# Editing a nanobody against the FAD assembly factor SdhE

The nanobody covered a largely helical face of SdhE, where exposed hydrophobic side chains lay among acidic and polar ones, together with the target's C-terminal tail. All structures and outcomes here were computed, and none was measured.

Target sequence: MADETELKRLYWHSRRGMLELDVLLVPFVQEVYPGLDAEDQARFRKLLECEDQDMFGWFMQRGEPEDADLRRMVRMILDRVQPD

Starting nanobody, 126 residues: QVQLVESGGGLVQAGGSLRLSCAASGNLYDINIYGWYRQTPGSQRELVATILLRAGGSAGNTNYVDSVKGRFTISGDNAKNTVYLQMSSLKPEDTAVYYCNLLDYDPRRLTVYMYWGQGTQVTVSS

This is the structural model for those sequences.
């Protein structure tokens, strides 16, 4: 499991200052990330290195990333969005 | 439960204007991200514009796709839980079904709830 210091760092990085992203990224790092396996944790850290405009396109415009690791993470994050 | 009701669609001549409304009924949390999307047959649903509305009256950020910048304006009325899309200088390529989308964020459960309206047809004739 990730230690408390790593989780605080990831929480800080998940806060992009753009609420459209924050409402998706912050809950994921708090509720899902600690239970992910090492490969998926690495994929999430890779996602956080992307630019805000790319993530906005993936989350809001539903354009999928070309990179398979990023695509997996975007789908996992969007899967937590509750249906109607 | 939240429901979204769109209105304001119709038939209009090229160069004309329409104003779409999306009214949210039910209890919302404090952070709401509304989006207008549009779809033509055989194509994926396309984002048009977003607006962030927050309880307490703070006007939030808006975002537009390039194809509508300068022609469409998204706005919101927090007191009525309603957002609007003012469409001006309409072109035949704006013809589509327009859908309202809402992301309603529950900070206690760390959960986003997504709602779609049923859509309203906009037809722009040449």
């Amino acid at each position: 499991m990730a230690d408390e210091t790593e989780l605080k760092r990831l929480y800080w990085h998940s806060r992009r200052g753009m609420l459209e992203l924050d409402v998706l990224l912050v809950p994921f790092v708090q509720e899902v990330y600690p239970g992910l396996d090492a490969e998926d944790q690495a994929r999430f850290r890779k996602l956080l290195e992307c630019e805000d405009q790319d993530m906005f396109g993936w989350f809001m415009q539903r354009g999928e990333p070309e990179d398979a690791d990023l695509r997996r993470m975007v789908r996992m994050i969007l899967d937590r969005v509750q249906p109607d | 439960q939240v429901q979204l009701v769109e209105s304001g669609g119709g038939l209009v001549q090229a160069g004309g204007s329409l104003r779409l409304s999306c009214a949210a009924s039910g209890n919302l949390y404090d952070i709401n991200i509304y989006g207008w999307y549009r779809q033509t047959p055989g194509s994926q649903r396309e984002l048009v514009a977003t607006i962030l509305l927050r309880a307490g009256g703070s006007a939030g950020n808006t975002n537009y796709v390039d194809s509508v910048k300068g022609r469409f304006t998204i706005s919101g009325d927090n007191a009525k839980n309603t957002v609007y899309l003012q469409m001006s200088s309409l072109k035949p390529e704006d013809t589509a079904v327009y859908y309202c989308n809402l992301l309603d964020y529950d900070p206690r459960r760390l959960t986003v709830y997504m709602y779609w309206g049923q859509g309203t047809q906009v037809t722009v004739s040449s």

Residues are numbered sequentially along each chain, without an antibody numbering scheme. At the start, CDR1 and CDR2 met the target's Leu19 and Glu20, and the framework covered its Phe56, Met60 and Gln61. CDR3 crossed the target's helix from Val23 to Glu31 and paired with the tail's backbone at Gln82 and Asp84.

## Leu52→Pro

Leu52, in CDR2, rested against the target's Leu19. With proline there, the nanobody was predicted to bind more readily, and this became the best design so far. Pro52 kept the contact, while the binder's Ile33 also reached Leu19 and its Thr50 gained a hydrogen bond and side-chain contact with the target's Glu20. The compact, rigid ring probably let its neighbours settle closer to the target.

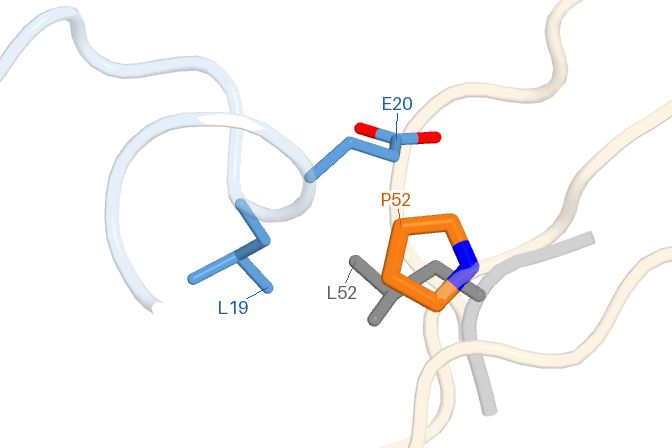
Leu52→Pro beside the target's Leu19 and Glu20, with the old side chain gray, the new one orange and target residues blue. These views use one predicted model apiece and draw its polar contacts as dashes; only those that persist from model to model count as bonds in the text.

## Thr50→Leu

Thr50, in CDR2, touched and hydrogen-bonded to the target's Glu20. Per the model, binding moved downward with leucine, so threonine stayed. Leu50 leaned on the target's Phe56 and Met60 instead, and the binder's Leu110 lost a backbone hydrogen bond to the target's Arg80. The added hydrophobic contact apparently did not repay taking a hydroxyl partner away from a carboxylate.

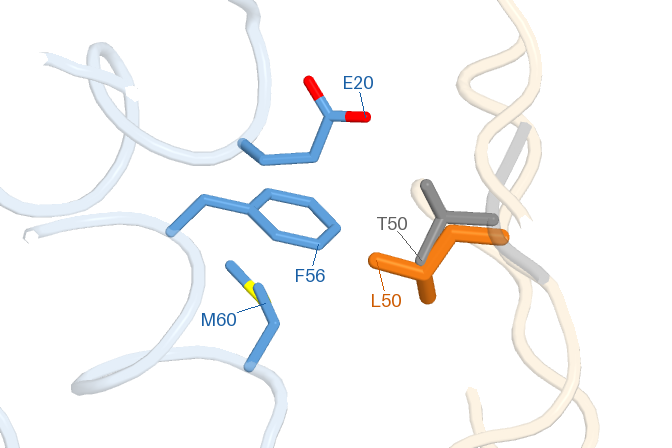
Thr50→Leu with the target's Glu20, Phe56 and Met60.

## Tyr105→Asp + Leu110→Phe

In CDR3, Tyr105 covered the target's Val23 and Pro27, while Leu110 lay along its Pro27, Gln30 and Glu31. Predicted binding strength shrank, and neither edit was kept. Phe110 preserved leucine's contacts, whereas Asp105 touched only Val23. A charge on this hydrophobic patch was a plausible cost, though the two edits were not separated.

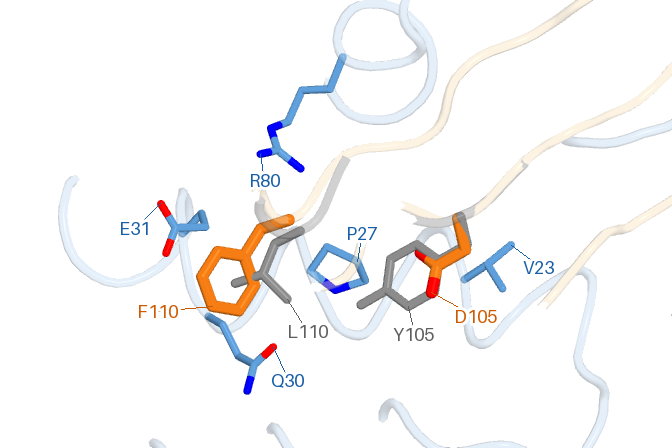
Tyr105→Asp + Leu110→Phe with the target's Val23, Pro27, Gln30, Glu31 and Arg80.

## Pro52→Leu + Ala55→Lys

Pro52 touched the target's Leu19, and Ala55, further along CDR2, had no lasting contact. Under these edits, modelled binding was worse, and both were dropped. Lys55 found no partner. Leu52 still met Leu19, but the contacts that the binder's Ile33 and Thr50 had gained with proline disappeared, which pointed to the reversion as the likely cause.

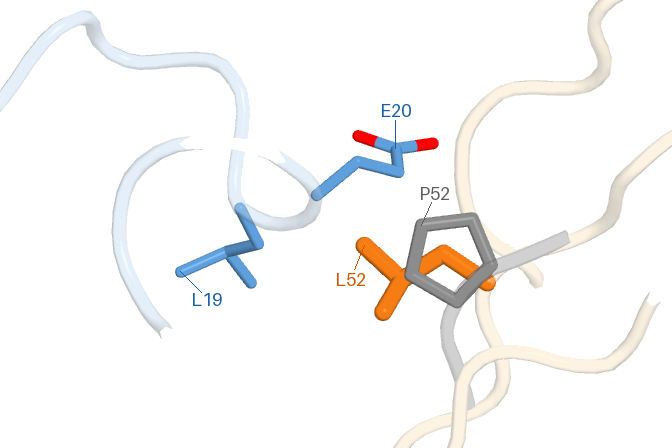
Pro52→Leu beside the target's Leu19 and Glu20.

## Ala55→Ser

Here the binder's Ala55, clear of the target, was changed alone. The variant seemed, in the prediction, to bind about as strongly as the best design so far, and alanine stayed. Serine made no persistent contact either, so its hydroxyl presumably had little to offer.

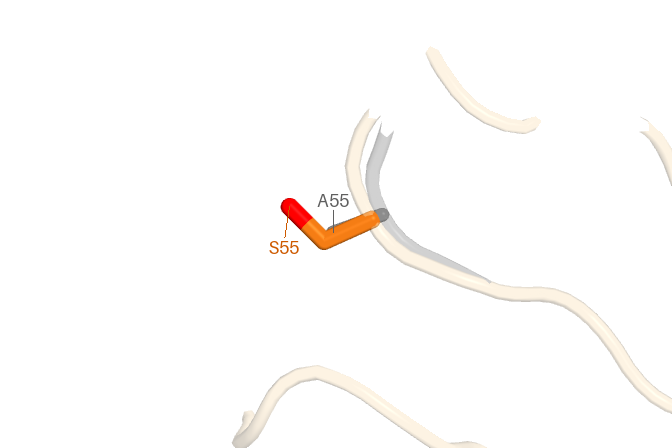
Ala55→Ser, with no target residue close enough to be drawn.

## Tyr105→Val + Thr111→Gln

Tyr105 spanned the target's Val23 and Pro27, and Thr111, also in CDR3, leaned on its Gln82. The computed association was weaker than in the best design so far, and the pair was discarded. Val105 reached only Val23, and Gln111 merely grazed the target's Arg80 and Gln82. The binder's Val112 shifted from the target's Val23 to Val81, and Thr50 fitted less closely against Glu20. Either edit might have unsettled the loop.

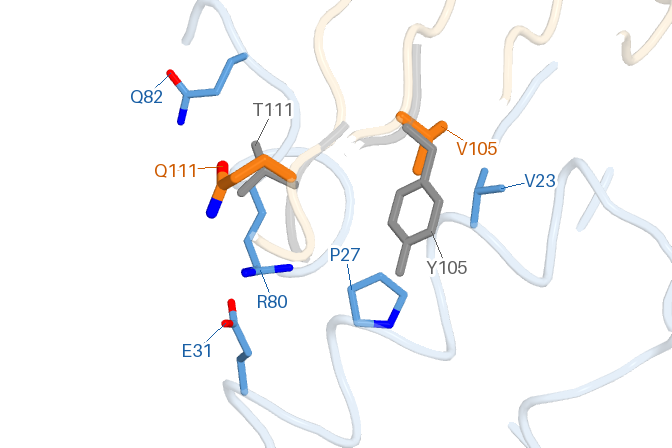
Tyr105→Val + Thr111→Gln with the target's Val23, Pro27, Glu31, Arg80 and Gln82.

## Ile33→Leu + Tyr105→Asp

Ile33, in CDR1, sat against the target's Leu19 and Glu20, and Tyr105 against its Val23 and Pro27. With both replaced, the nanobody was predicted to bind far less readily, and the edits were rejected. It could not be placed reliably on the target, so no new contacts could be read. Altered branching at 33 and a charge at 105 might both have contributed.

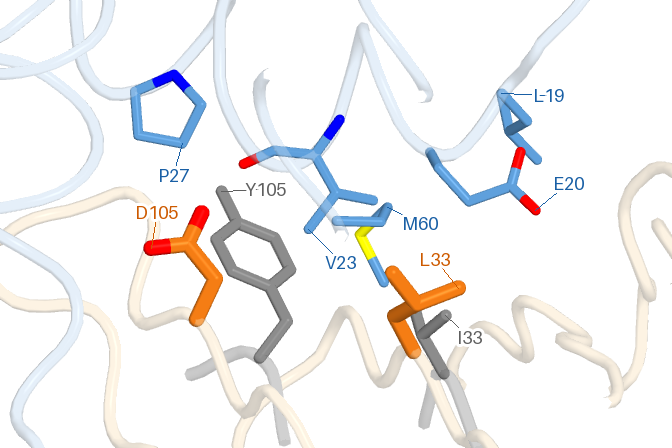
Ile33→Leu + Tyr105→Asp with the target's Leu19, Glu20, Val23, Pro27 and Met60.

## Asn32→Gly + Tyr115→Thr

Asn32, in CDR1, had no regular target contact, while Tyr115, at the end of CDR3, lay against the target's Asp84. Modelled binding moved upward, and both edits entered the best design so far. Gly32 stayed clear of the target and Thr115 only brushed Asp84, but that residue gained a backbone hydrogen bond from the binder's Val2 and a contact with its Tyr113. The binder's Arg54 and Met114 let go of the target's Leu19 and Val81, respectively. A smaller residue at 115 may have made room for the tail, or glycine may have relaxed CDR1.

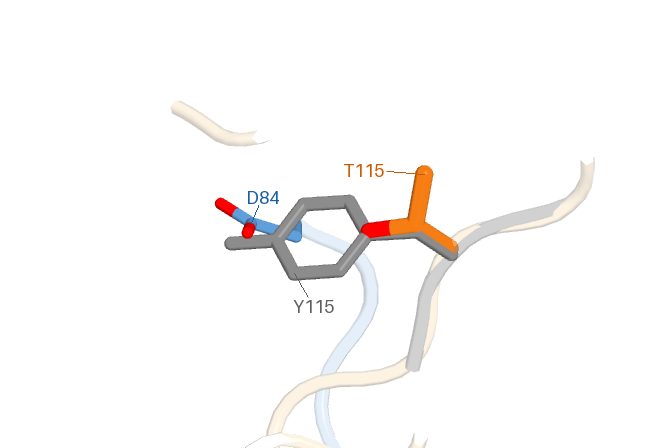
Tyr115→Thr beside the target's Asp84.

## Pro52→Asn + Thr115→Gln

Pro52 rested on the target's Leu19, and Thr115 skimmed its Asp84. Predicted binding strength shrank sharply, and neither edit survived. Asn52 still met Leu19, but the binder's Thr50 lost its close fit against the target's Glu20 and Phe56. Gln115 touched nothing consistently, and the binder's Met114 lost its backbone hydrogen bond to Asp84. Both ends of the interface appeared to have loosened.

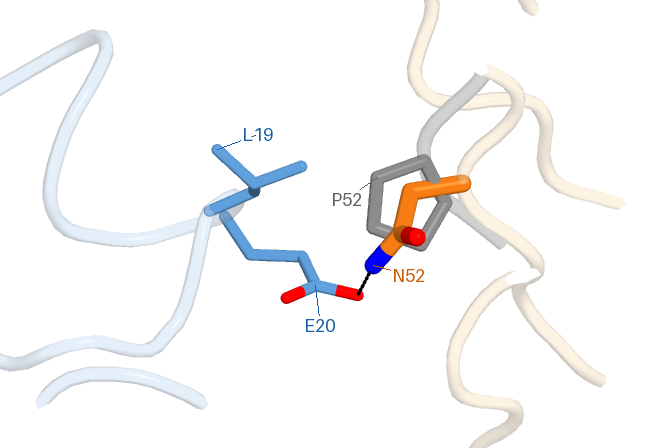
Pro52→Asn beside the target's Leu19 and Glu20.

## Ile33→Arg + Thr50→His

By now Ile33 touched the target's Leu19, Glu20 and Val23, while Thr50 hydrogen-bonded to Glu20 and met Phe56. Under this pair, computed binding was much worse, and it was set aside. No dependable binding arrangement emerged. Arginine might seem a natural partner for glutamate, but two bulkier polar side chains probably crowded this partly hydrophobic site.

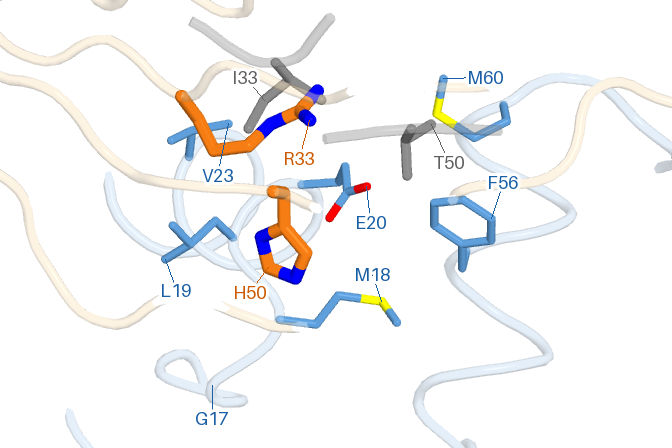
Ile33→Arg + Thr50→His with the target's Gly17, Met18, Leu19, Glu20, Val23, Phe56 and Met60.

## Leu103→Met

Leu103, in CDR3, lay against the target's Met60. The methionine variant seemed likely to bind about as strongly as the best design so far, and leucine was retained. Met103 held the same contact; the binder's Met114 regained the target's Val81, while Thr50 lost Phe56. Either flexible hydrophobic side chain appeared to serve.

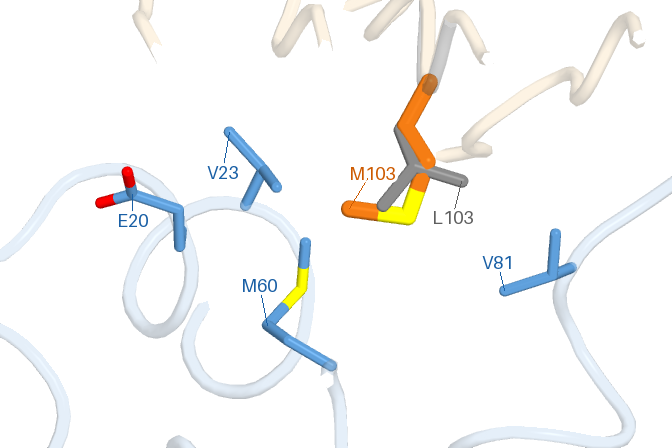
Leu103→Met with the target's Glu20, Val23, Met60 and Val81.

## Pro52→Tyr

Pro52, beside the target's Leu19, was next replaced on its own. The predicted association was far weaker than in the best design so far, so proline stayed. Tyr52 also touched Leu19, yet the binder's Thr50 no longer nestled against the target's Glu20 and Phe56. Touching Leu19 was evidently not enough, and proline's value seemed to lie in how it positioned the surrounding residues.

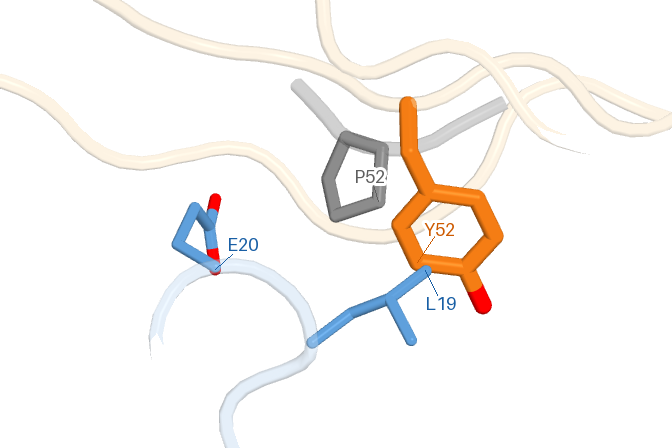
Pro52→Tyr beside the target's Leu19 and Glu20.

## Leu110→Pro + Thr115→Tyr

Leu110 touched the target's Pro27 and Glu31 and made a backbone hydrogen bond to its Arg80; Thr115 brushed its Asp84. The edited nanobody was predicted to bind less readily and was not carried forward. Pro110 kept only Pro27, and Tyr115 made no lasting contact. Other losses included the binder's Val2 bond to Asp84 and its Val112 contact with the target's Val23. Proline may have bent CDR3 unfavorably, and tyrosine may have undone the fit around the tail.

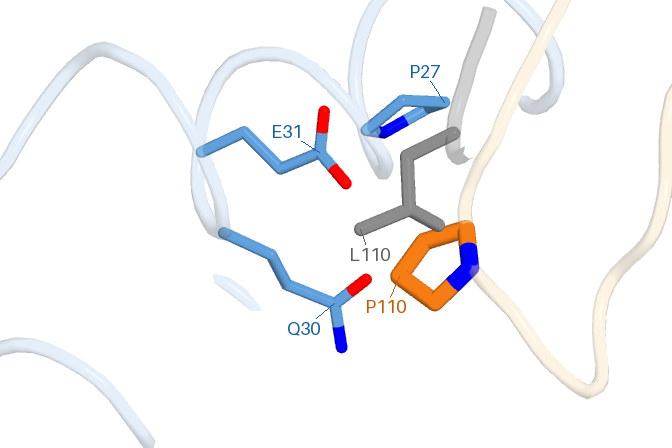
Leu110→Pro with the target's Pro27, Gln30 and Glu31.

## Pro52→Leu + Leu110→Arg

Pro52 met the target's Leu19, and Leu110 its Pro27, Glu31 and Arg80. Per the model, binding moved steeply downward, and both edits were abandoned. Arg110 left Pro27 but touched the target's Gln30 and formed a salt bridge with Glu31. Leu52 kept Leu19, while the binder's Ile33 lost Leu19 and Val23, and Thr50 lost its hydrogen bond to Glu20. The exposed salt bridge apparently could not offset those losses.

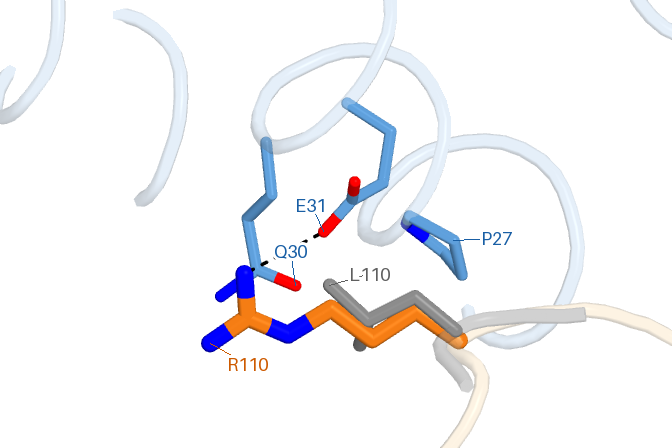
Leu110→Arg with the target's Pro27, Gln30 and Glu31.

## Asp106→Asn + Pro107→Glu

Neither of these CDR3 residues had a sustained contact with the target. Predicted binding strength grew, and the variant became the best design so far. The new side chains also stayed clear, although the binder's Ile31 and Arg54 now reached the target's Leu19. Removing proline or moving the charge may have reshaped the loop, but the contacts did not establish a cause or single out either edit.

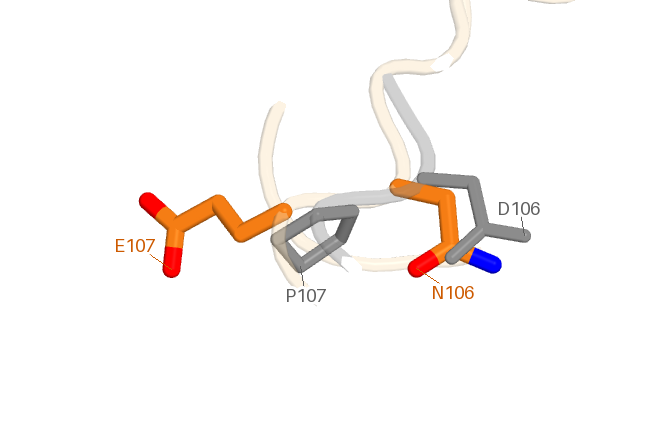
Asp106→Asn + Pro107→Glu, with no target residue close enough to be drawn.

## Tyr105→Leu

Tyr105 still bridged the target's Val23 and Pro27. Under this edit, modelled binding was essentially unaffected, and tyrosine stayed. Leu105 touched only Val23, and the binder's Ile31 lost the target's Leu19. The Pro27 contact thus looked dispensable with a sizeable hydrophobic residue over Val23, so its loss alone was unlikely to explain the aspartate and valine variants.

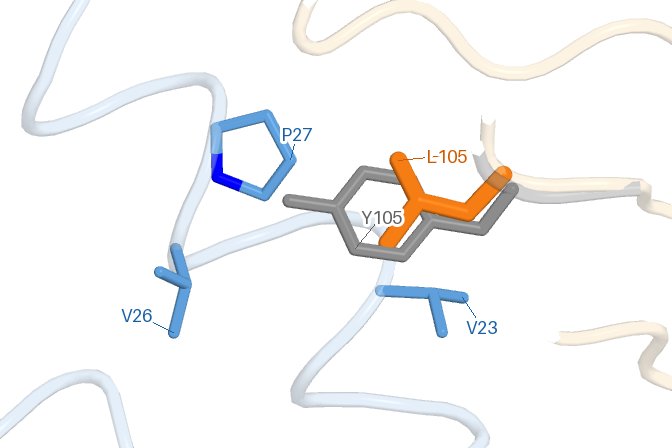
Tyr105→Leu with the target's Val23, Val26 and Pro27.

## Pro52→Tyr + Tyr105→Trp

Pro52 lay on the target's Leu19, and Tyr105 on its Val23 and Pro27. This variant appeared, in the model, to bind far less strongly than the best design so far and was dropped. Trp105 added the target's Asp22 to its contacts and Tyr52 kept Leu19, but the binder's Thr50 lost Glu20 altogether and Ile31 lost Val23. Tyr52 had been very costly alone, so tryptophan's own effect remained unclear.

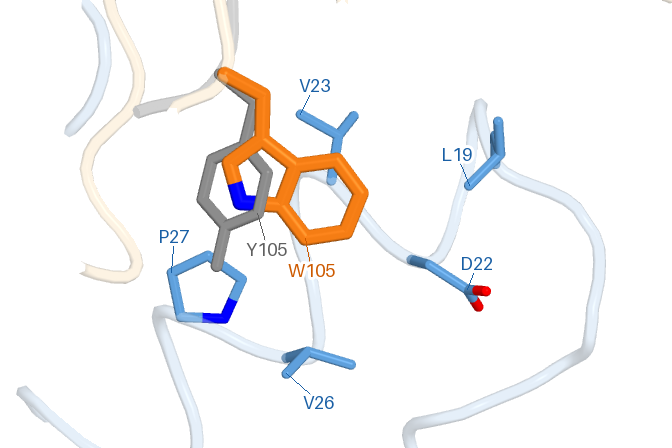
Tyr105→Trp with the target's Leu19, Asp22, Val23, Val26 and Pro27.

## Thr50→Asp + Thr111→Tyr

Thr50 hydrogen-bonded to the target's Glu20 and touched its Phe56, while Thr111 leaned on its Gln82. The computed association was much weaker than in the best design so far, and neither edit was kept. Asp50 put a negative charge beside Glu20, probably replacing attraction with repulsion, and Tyr111 had no stable contact. The binder's Leu47 and Arg54 also lost the target's Met60 and Leu19, respectively.

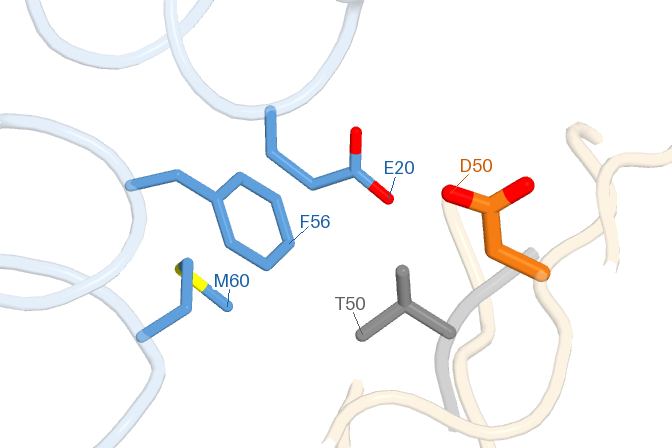
Thr50→Asp with the target's Glu20, Phe56 and Met60.

## The final design

The best design overall carried Asn32→Gly + Leu52→Pro + Asp106→Asn + Pro107→Glu + Tyr115→Thr. It was predicted to bind far better than the starting nanobody, with a confidently modelled interface.

Final sequence: QVQLVESGGGLVQAGGSLRLSCAASGNLYDIGIYGWYRQTPGSQRELVATIPLRAGGSAGNTNYVDSVKGRFTISGDNAKNTVYLQMSSLKPEDTAVYYCNLLDYNERRLTVYMTWGQGTQVTVSS

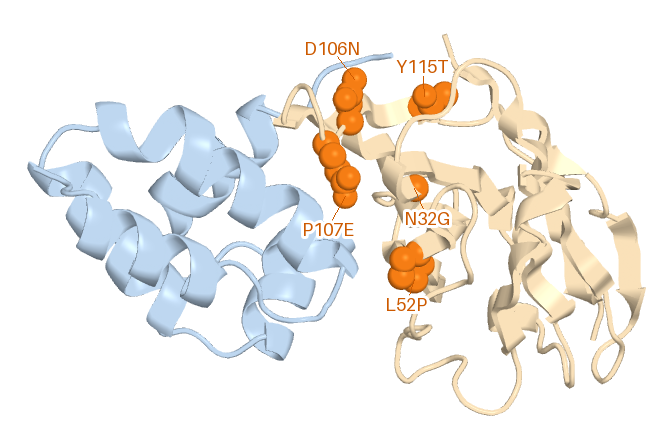
The final complex, with the target pale blue, the binder pale orange and side chains that differ from the start as orange spheres.

## What SdhE wants from a binder

Around the target's Glu20, the predictions favored small, neutral hydrogen-bond donors, supplied by the binder's Thr50 and Asn63. Beside the target's Leu19 and Val23, they favored a hydrophobic rim of Ile31, Ile33 and Pro52. Every replacement of that proline kept the Leu19 contact but disturbed Thr50's fit against Glu20.

The target's Phe56 and Met60 patch was covered by the binder's Leu47 and by leucine or methionine at 103, with Tyr37 hydrogen-bonded to the Met60 backbone. Along the target's helix, tyrosine or leucine suited binder position 105, and Leu110 covered Pro27. The tail was held by backbone hydrogen bonds from the binder's Val112 and Met114 to Gln82 and Asp84, with threonines at 111 and 115 alongside. The binder's Asp104 remained close to the target's Asp84, a possible repulsion that was never tested.

The predictions argued against replacing Pro52 or removing the hydroxyl at 50. More tentatively, because the edits came in pairs, they disfavored aspartate at 50 or 105, changes to Ile33, and larger residues at 111 or 115. No new contact was worth loosening the arrangement around the target's Leu19 and Glu20.